# Antibody Fv mutations against a Chloroflexota glutaredoxin domain

The target was a glutaredoxin domain-containing protein from Chloroflexota, possibly a single domain of it.

Target sequence: MPLTLVMINRTSGCPQSTLARRILDDLGVDYVEQHYDVDPAVRERLLRWTGFLSIPTLYVADGDPAQPISPPEPITPGTSPRGIDRGSMLTEPSTDQLLAWLRKHGLTRASEWVLG

Starting Fv, numbered sequentially along each chain: VH: EVQLQESGPSLVKPSQTLSLTCSVTGDSDSRLRQSWIRKFPGNKLEYMGYINLNGITYYHPSLKSRISITRDTSKNQYYLQLNSVTTEDTATYYCARGGLHYWGQGTSVTVSS VL: DIVLTQSPATLSVTPGDSVSLSCRASQSVDDRLHWYQQKSHESPRLLIKYATDLLSGIPSRFSGSGSGTDFTLSINSVETEDFGMYFCQQAKQKLYTFGGGTKLEIK

All structures and binding effects described here were predicted by computation; none was measured.

## 1. Heavy-chain T57S + light-chain D31E

Computed binding went up with heavy-chain T57S + light-chain D31E, and this mutant became the parent. In CDR-L1, Glu31 kept the aspartate's salt bridge to target Arg22 and also packed against it, plausibly through its longer reach. Heavy-chain position 57 had no stable contact either way, while heavy-chain Arg33 gained a main-chain hydrogen bond with target Gly28.

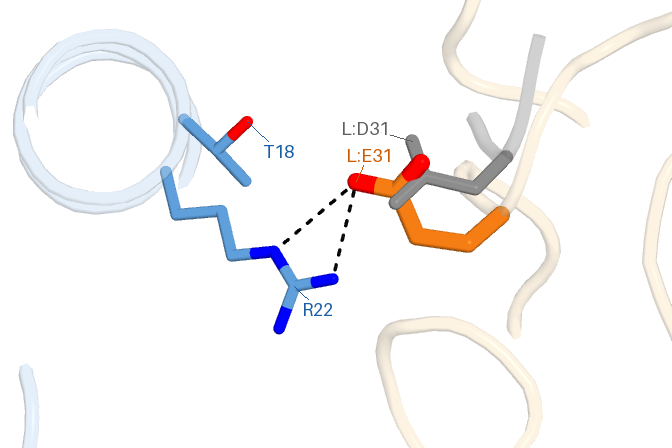
Light-chain D31E, with the old side chain in gray, the new one in orange, and target Thr18 and Arg22 in blue. These views use one predicted model apiece and draw its polar contacts as dashes; only those that persist from model to model count as bonds in the text.

## 2. Heavy-chain S28D + L32M + G98D

Heavy-chain S28D + L32M + G98D scored below the parent. In CDR-H1, Asp28 turned a hydrogen bond with target Arg109 into a salt bridge, but Met32 lost target Trp113 and retained only Leu27. In CDR-H3, Asp98 brought a probably unfavorable charge near target Asp25 and Asp26. Heavy-chain Asp29 and Gly99 also lost hydrogen bonds to the target backbone.

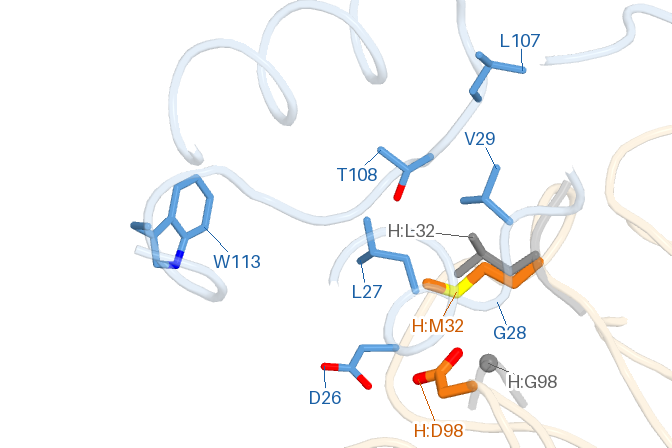
Heavy-chain L32M + G98D with target Asp26, Leu27, Gly28 and Trp113.

## 3. Heavy-chain R31H + N52H

Heavy-chain R31H + N52H was predicted to impair binding severely. In the parent, CDR-H1 Arg31 hydrogen-bonded to the backbone of target Gly106, and CDR-H2 Asn52 to target Asp30. Histidine rings may have matched neither geometry, but the mutant could not be placed reliably on the target.

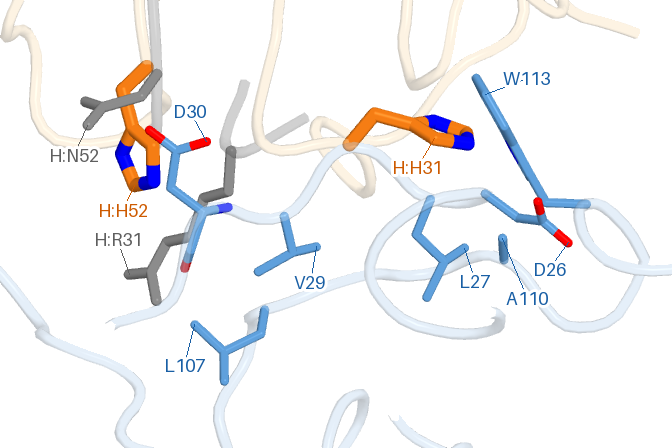
Heavy-chain R31H + N52H overlaid on the parent's pose, near target Val29, Asp30 and Leu107.

## 4. Heavy-chain R33L + light-chain Y50R

With heavy-chain R33L + light-chain Y50R, computed binding went down sharply. Leucine could not reproduce the salt bridge from CDR-H1 Arg33 to target Asp30. In CDR-L2, Tyr50 had packed against and hydrogen-bonded to target Arg22 and Asp26, and an arginine there might repel Arg22. The new contacts were too uncertain to interpret.

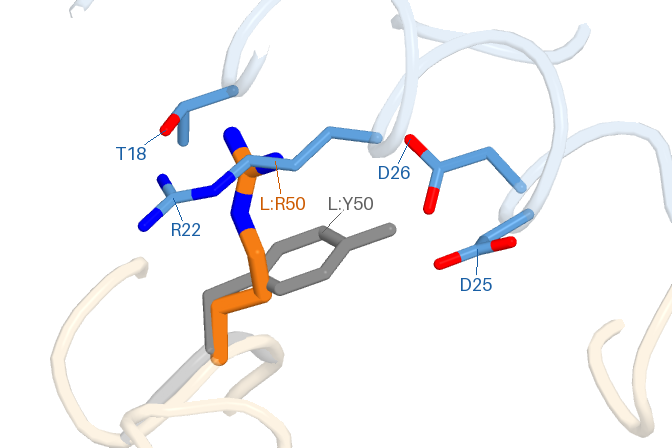
Light-chain Y50R overlaid on the parent's pose, beside target Arg22, Asp25 and Asp26.

## 5. Heavy-chain L53Y + light-chain Y50E + S56M

Heavy-chain L53Y + light-chain Y50E + S56M scored far below the parent and gave no dependable binding mode. Heavy-chain Leu53 had only grazed the target, and light-chain Ser56 had no lasting contact. Exchanging the light-chain Tyr50 ring for an acid near target Asp26 was therefore a likely cause, although the extra bulk at heavy-chain position 53 could have contributed.

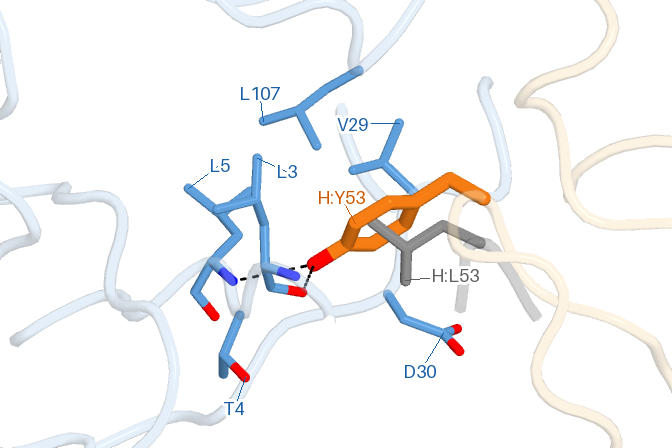
Heavy-chain L53Y among target Leu3, Val29, Asp30 and Leu107.

## 6. Heavy-chain Y50W

Heavy-chain Y50W alone was predicted to impair binding greatly. This CDR-H2 tyrosine had rested against target Asp30 and hydrogen-bonded to it. Tryptophan is larger and lacks the hydroxyl, so an aromatic ring was apparently not enough. No convincing complex emerged to separate size from hydrogen bonding.

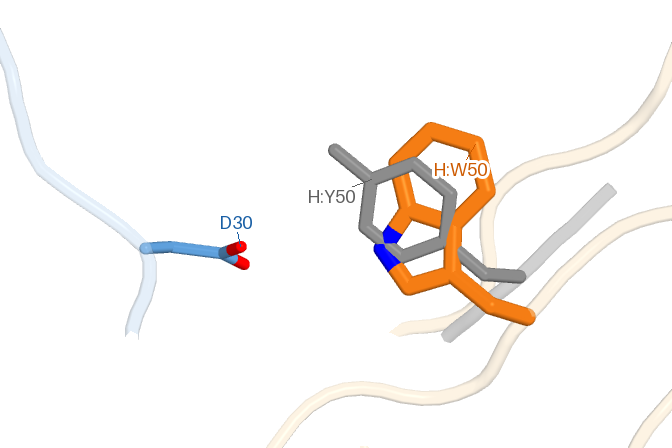
Heavy-chain Y50W beside target Asp30.

## 7. Heavy-chain N52K + G98W + light-chain Y50R

Computed binding dropped steeply for heavy-chain N52K + G98W + light-chain Y50R, leaving the Fv's placement uncertain. The mutant replaced two hydrogen-bonding residues, heavy-chain Asn52 at target Asp30 and light-chain Tyr50 at target Arg22 and Asp26. Tryptophan may also have crowded CDR-H3, where Gly98 had skimmed target Asp26 to Gly28.

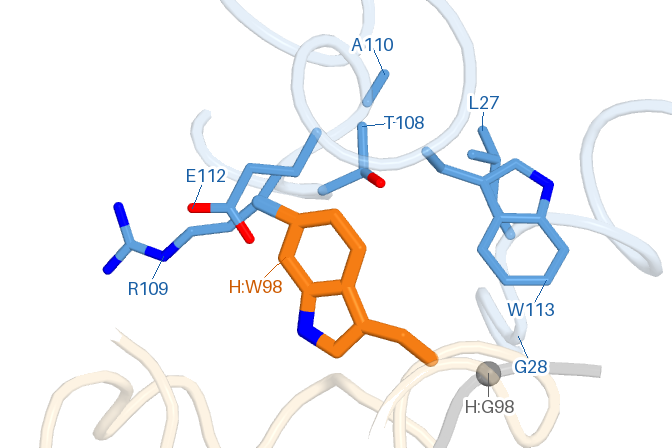
Heavy-chain G98W with target Leu27, Gly28, Thr108 and Trp113.

## 8. Heavy-chain L53Q

Heavy-chain L53Q was predicted to improve binding and was carried forward. Where the CDR-H2 leucine had made only glancing contacts, glutamine packed against target Val29 and Asp30 and hydrogen-bonded to the Asp30 backbone. Its flexible side chain and amide tip probably suited backbone groups that a leucine side chain cannot satisfy.

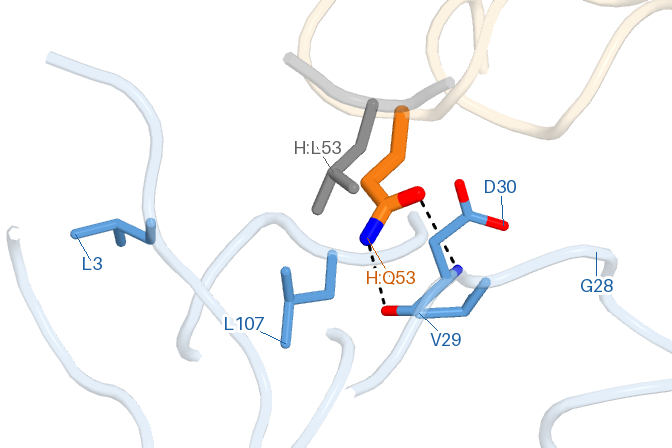
Heavy-chain L53Q next to target Leu3, Val29, Asp30 and Leu107.

## 9. Heavy-chain R31L + L32I + light-chain A91I

Heavy-chain R31L + L32I + light-chain A91I scored above the parent and replaced it. In CDR-L3, Ile91 reached target Asp25, whereas the shorter alanine had no consistent contact. In CDR-H1, however, Leu31 gave up the hydrogen bond to target Gly106, and Ile32 met target Leu27 more loosely than leucine had. The added packing may have outweighed these losses, but the contacts explained the gain only partly.

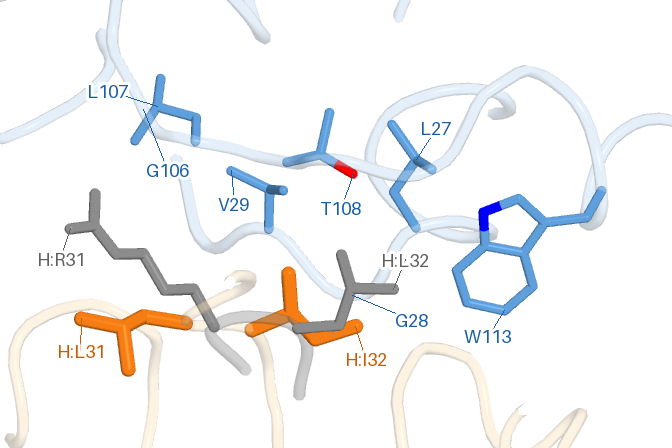
Heavy-chain R31L + L32I with target Leu27, Gly106 and Leu107.

## 10. Heavy-chain G99N + Y102V

Heavy-chain G99N + Y102V left computed binding essentially unchanged, so the parent was kept. In CDR-H3, Asn99 traded glycine's main-chain bond with target Asp26 for another hydrogen bond to that residue, plus packing against Asp25. Val102 lost the tyrosine's faint contact with target Trp113 and Val114. Heavy-chain Leu31 gained packing while Ser30 lost a hydrogen bond, and the changes may have cancelled out.

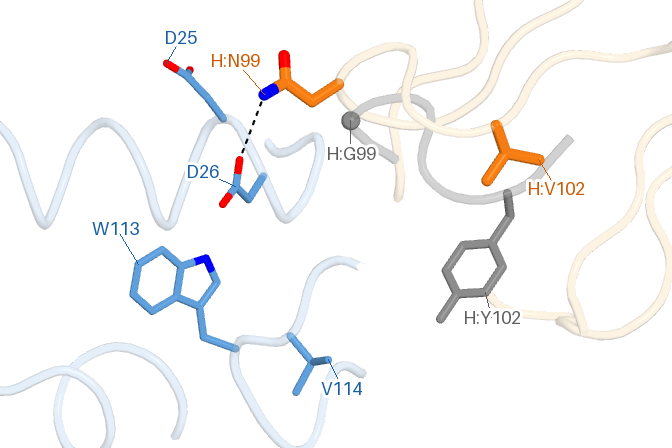
Heavy-chain G99N + Y102V with target Asp25, Asp26, Trp113 and Val114.

## 11. Heavy-chain Q53V + light-chain R32E

Heavy-chain Q53V + light-chain R32E scored far below the parent. Reversing the CDR-L1 charge removed a salt bridge to target Asp25 and a hydrogen bond to target Tyr31, and Glu32 paired with target Arg22 instead. The Fv shifted: heavy-chain Val53 bonded to the target backbone at Gly28 rather than Asp30, and heavy-chain Arg33 lost its salt bridge to Asp30. The new contacts apparently could not replace the original network.

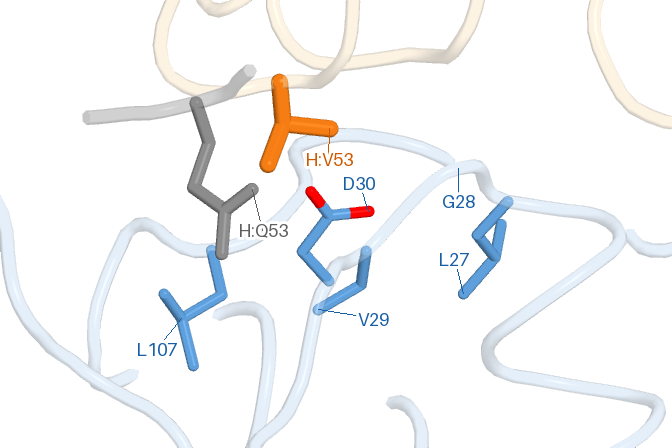
Heavy-chain Q53V near target Gly28, Val29 and Asp30.

## 12. Heavy-chain I32V + Q34K

Computed binding went up with heavy-chain I32V + Q34K, which became the parent. The smaller Val32 packed against target Leu27 and Thr108, where isoleucine had only brushed the surface. Heavy-chain Asp29 gained hydrogen bonds to target Thr108 and the Arg109 backbone, suggesting that CDR-H1 had settled more snugly. Heavy-chain Ser30 lost its bond to that backbone, and light-chain Glu31 its packing against target Arg22. Neither Gln34 nor Lys34 held a target contact, though an indirect effect remained possible.

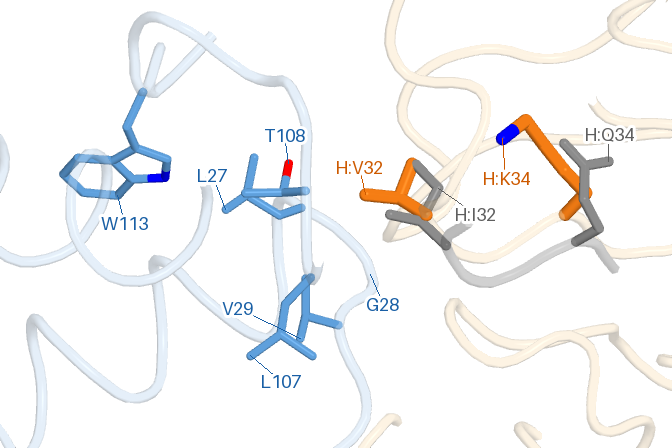
Heavy-chain I32V + Q34K with target Leu27, Leu107 and Thr108.

## 13. Heavy-chain D29H + V32M

Heavy-chain D29H + V32M was predicted to impair binding. His29 lost the aspartate's hydrogen bonds to target Thr108 and Arg109, and Met32 kept target Leu27 but not Thr108. Heavy-chain Ser30 and Leu31 also shed contacts. As in mutant 2, methionine may have been too long for this spot, though neither mutant tested it alone.

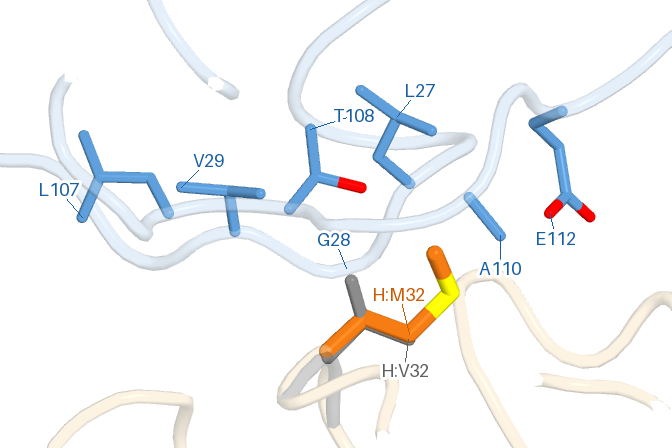
Heavy-chain V32M among target Leu27, Val29, Leu107 and Thr108.

## 14. Heavy-chain G99R + light-chain K49L + D53Y

Computed binding went far down for heavy-chain G99R + light-chain K49L + D53Y. The light-chain mutations removed the charges that paired framework Lys49 with target Asp26 and CDR-L2 Asp53 with target Arg22. A bulky arginine may also have disturbed the main-chain bond between heavy-chain Gly99 and target Asp26. The mutant complex was too poorly defined to show new contacts.

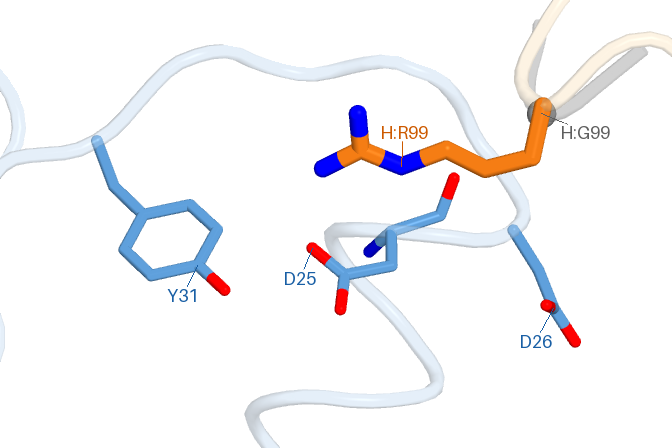
Heavy-chain G99R overlaid on the parent's pose, near target Asp25, Asp26 and Tyr31.

## 15. Heavy-chain Y58W + light-chain E31T

Heavy-chain Y58W + light-chain E31T was predicted to impair binding strongly. Neutral Thr31 offered target Arg22 a hydrogen bond in place of a salt bridge, and CDR-H2 Trp58 lost the tyrosine's marginal contact with target Asp30. Heavy-chain Leu31 and Val32 lost packing too. Both the missing charge and a loosened CDR-H1 may have contributed.

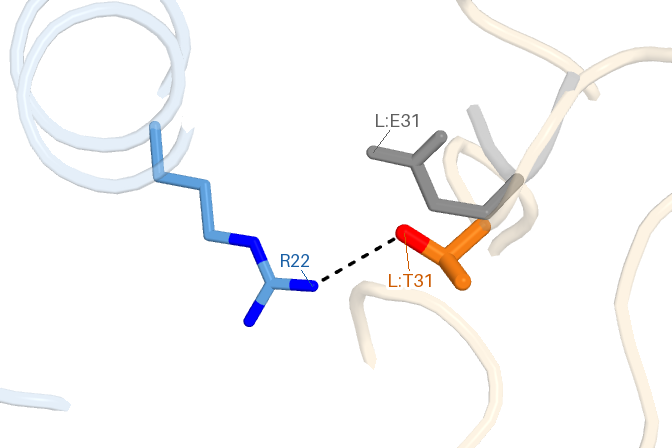
Light-chain E31T beside target Arg22.

## 16. Light-chain Y50D

On its own, light-chain Y50D scored far below the parent. Asp50 formed salt bridges with target Arg21 and Arg22, but lost the tyrosine's hydrogen bonds and sat close to the like charge of target Asp26. CDR-H1 packing also diminished. Together with the arginine and glutamate mutants, this suggested that a site between opposite charges preferred a neutral, hydrogen-bonding ring.

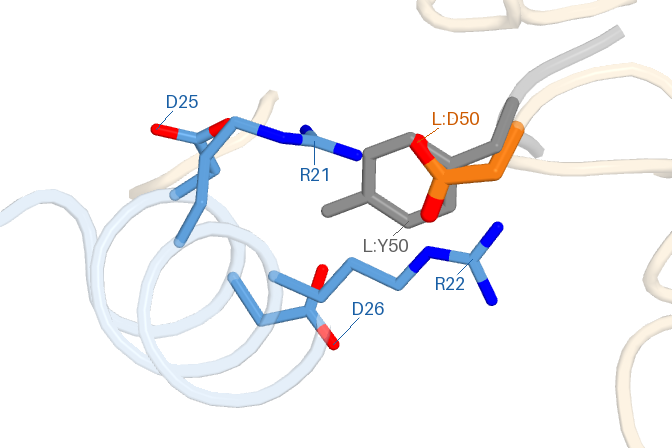
Light-chain Y50D with target Arg21, Arg22, Asp25 and Asp26.

## The resulting design

Mutant 12 was the best overall, with predicted binding far above that of the starting Fv. It carried heavy-chain R31L + L32V + Q34K + L53Q + T57S and light-chain D31E + A91I.

Final sequence: VH: EVQLQESGPSLVKPSQTLSLTCSVTGDSDSLVRKSWIRKFPGNKLEYMGYINQNGISYYHPSLKSRISITRDTSKNQYYLQLNSVTTEDTATYYCARGGLHYWGQGTSVTVSS VL: DIVLTQSPATLSVTPGDSVSLSCRASQSVDERLHWYQQKSHESPRLLIKYATDLLSGIPSRFSGSGSGTDFTLSINSVETEDFGMYFCQQIKQKLYTFGGGTKLEIK

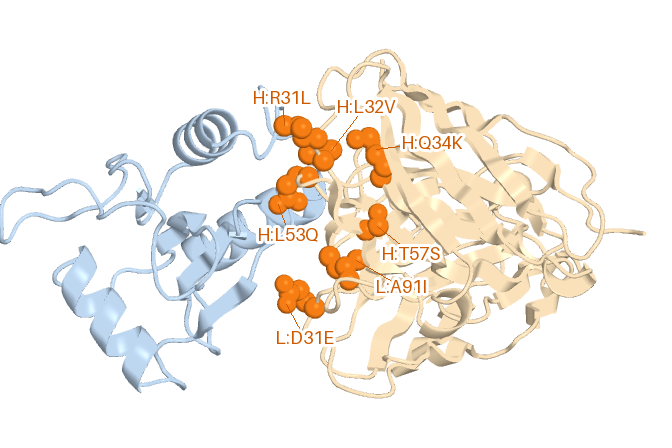
The final complex, with the target in pale blue, the Fv in pale orange and side chains that differ from the start as orange spheres.

## What this target wants from a binder

The predictions favored a polar network around target Asp30: a positive charge from heavy-chain Arg33 and hydrogen bonds from heavy-chain Tyr50, Asn52 and Gln53. Of the retained mutations, only L53Q was tested alone. Along target Leu27, Thr108 and Arg109, they favored a hydrogen-bonding Asp29 and compact, hydrophobic Val32 in CDR-H1, with Leu31 packing alongside.

On the target helix, the favored light-chain pattern was complementary charge: Glu31 and Asp53 for target Arg22, Arg32 for target Asp25, and Lys49 for target Asp26. Neutral light-chain Tyr50 spanned the opposite charges, and Ile91 added packing.

The predictions argued against a charge at light-chain position 50 and tryptophan at heavy-chain position 50. Combined mutants also cautioned against removing established salt bridges, replacing heavy-chain Asn52, enlarging heavy-chain Gly98, or placing methionine at heavy-chain position 32. New salt bridges did not raise computed binding when existing hydrogen bonds and packing were lost along the way.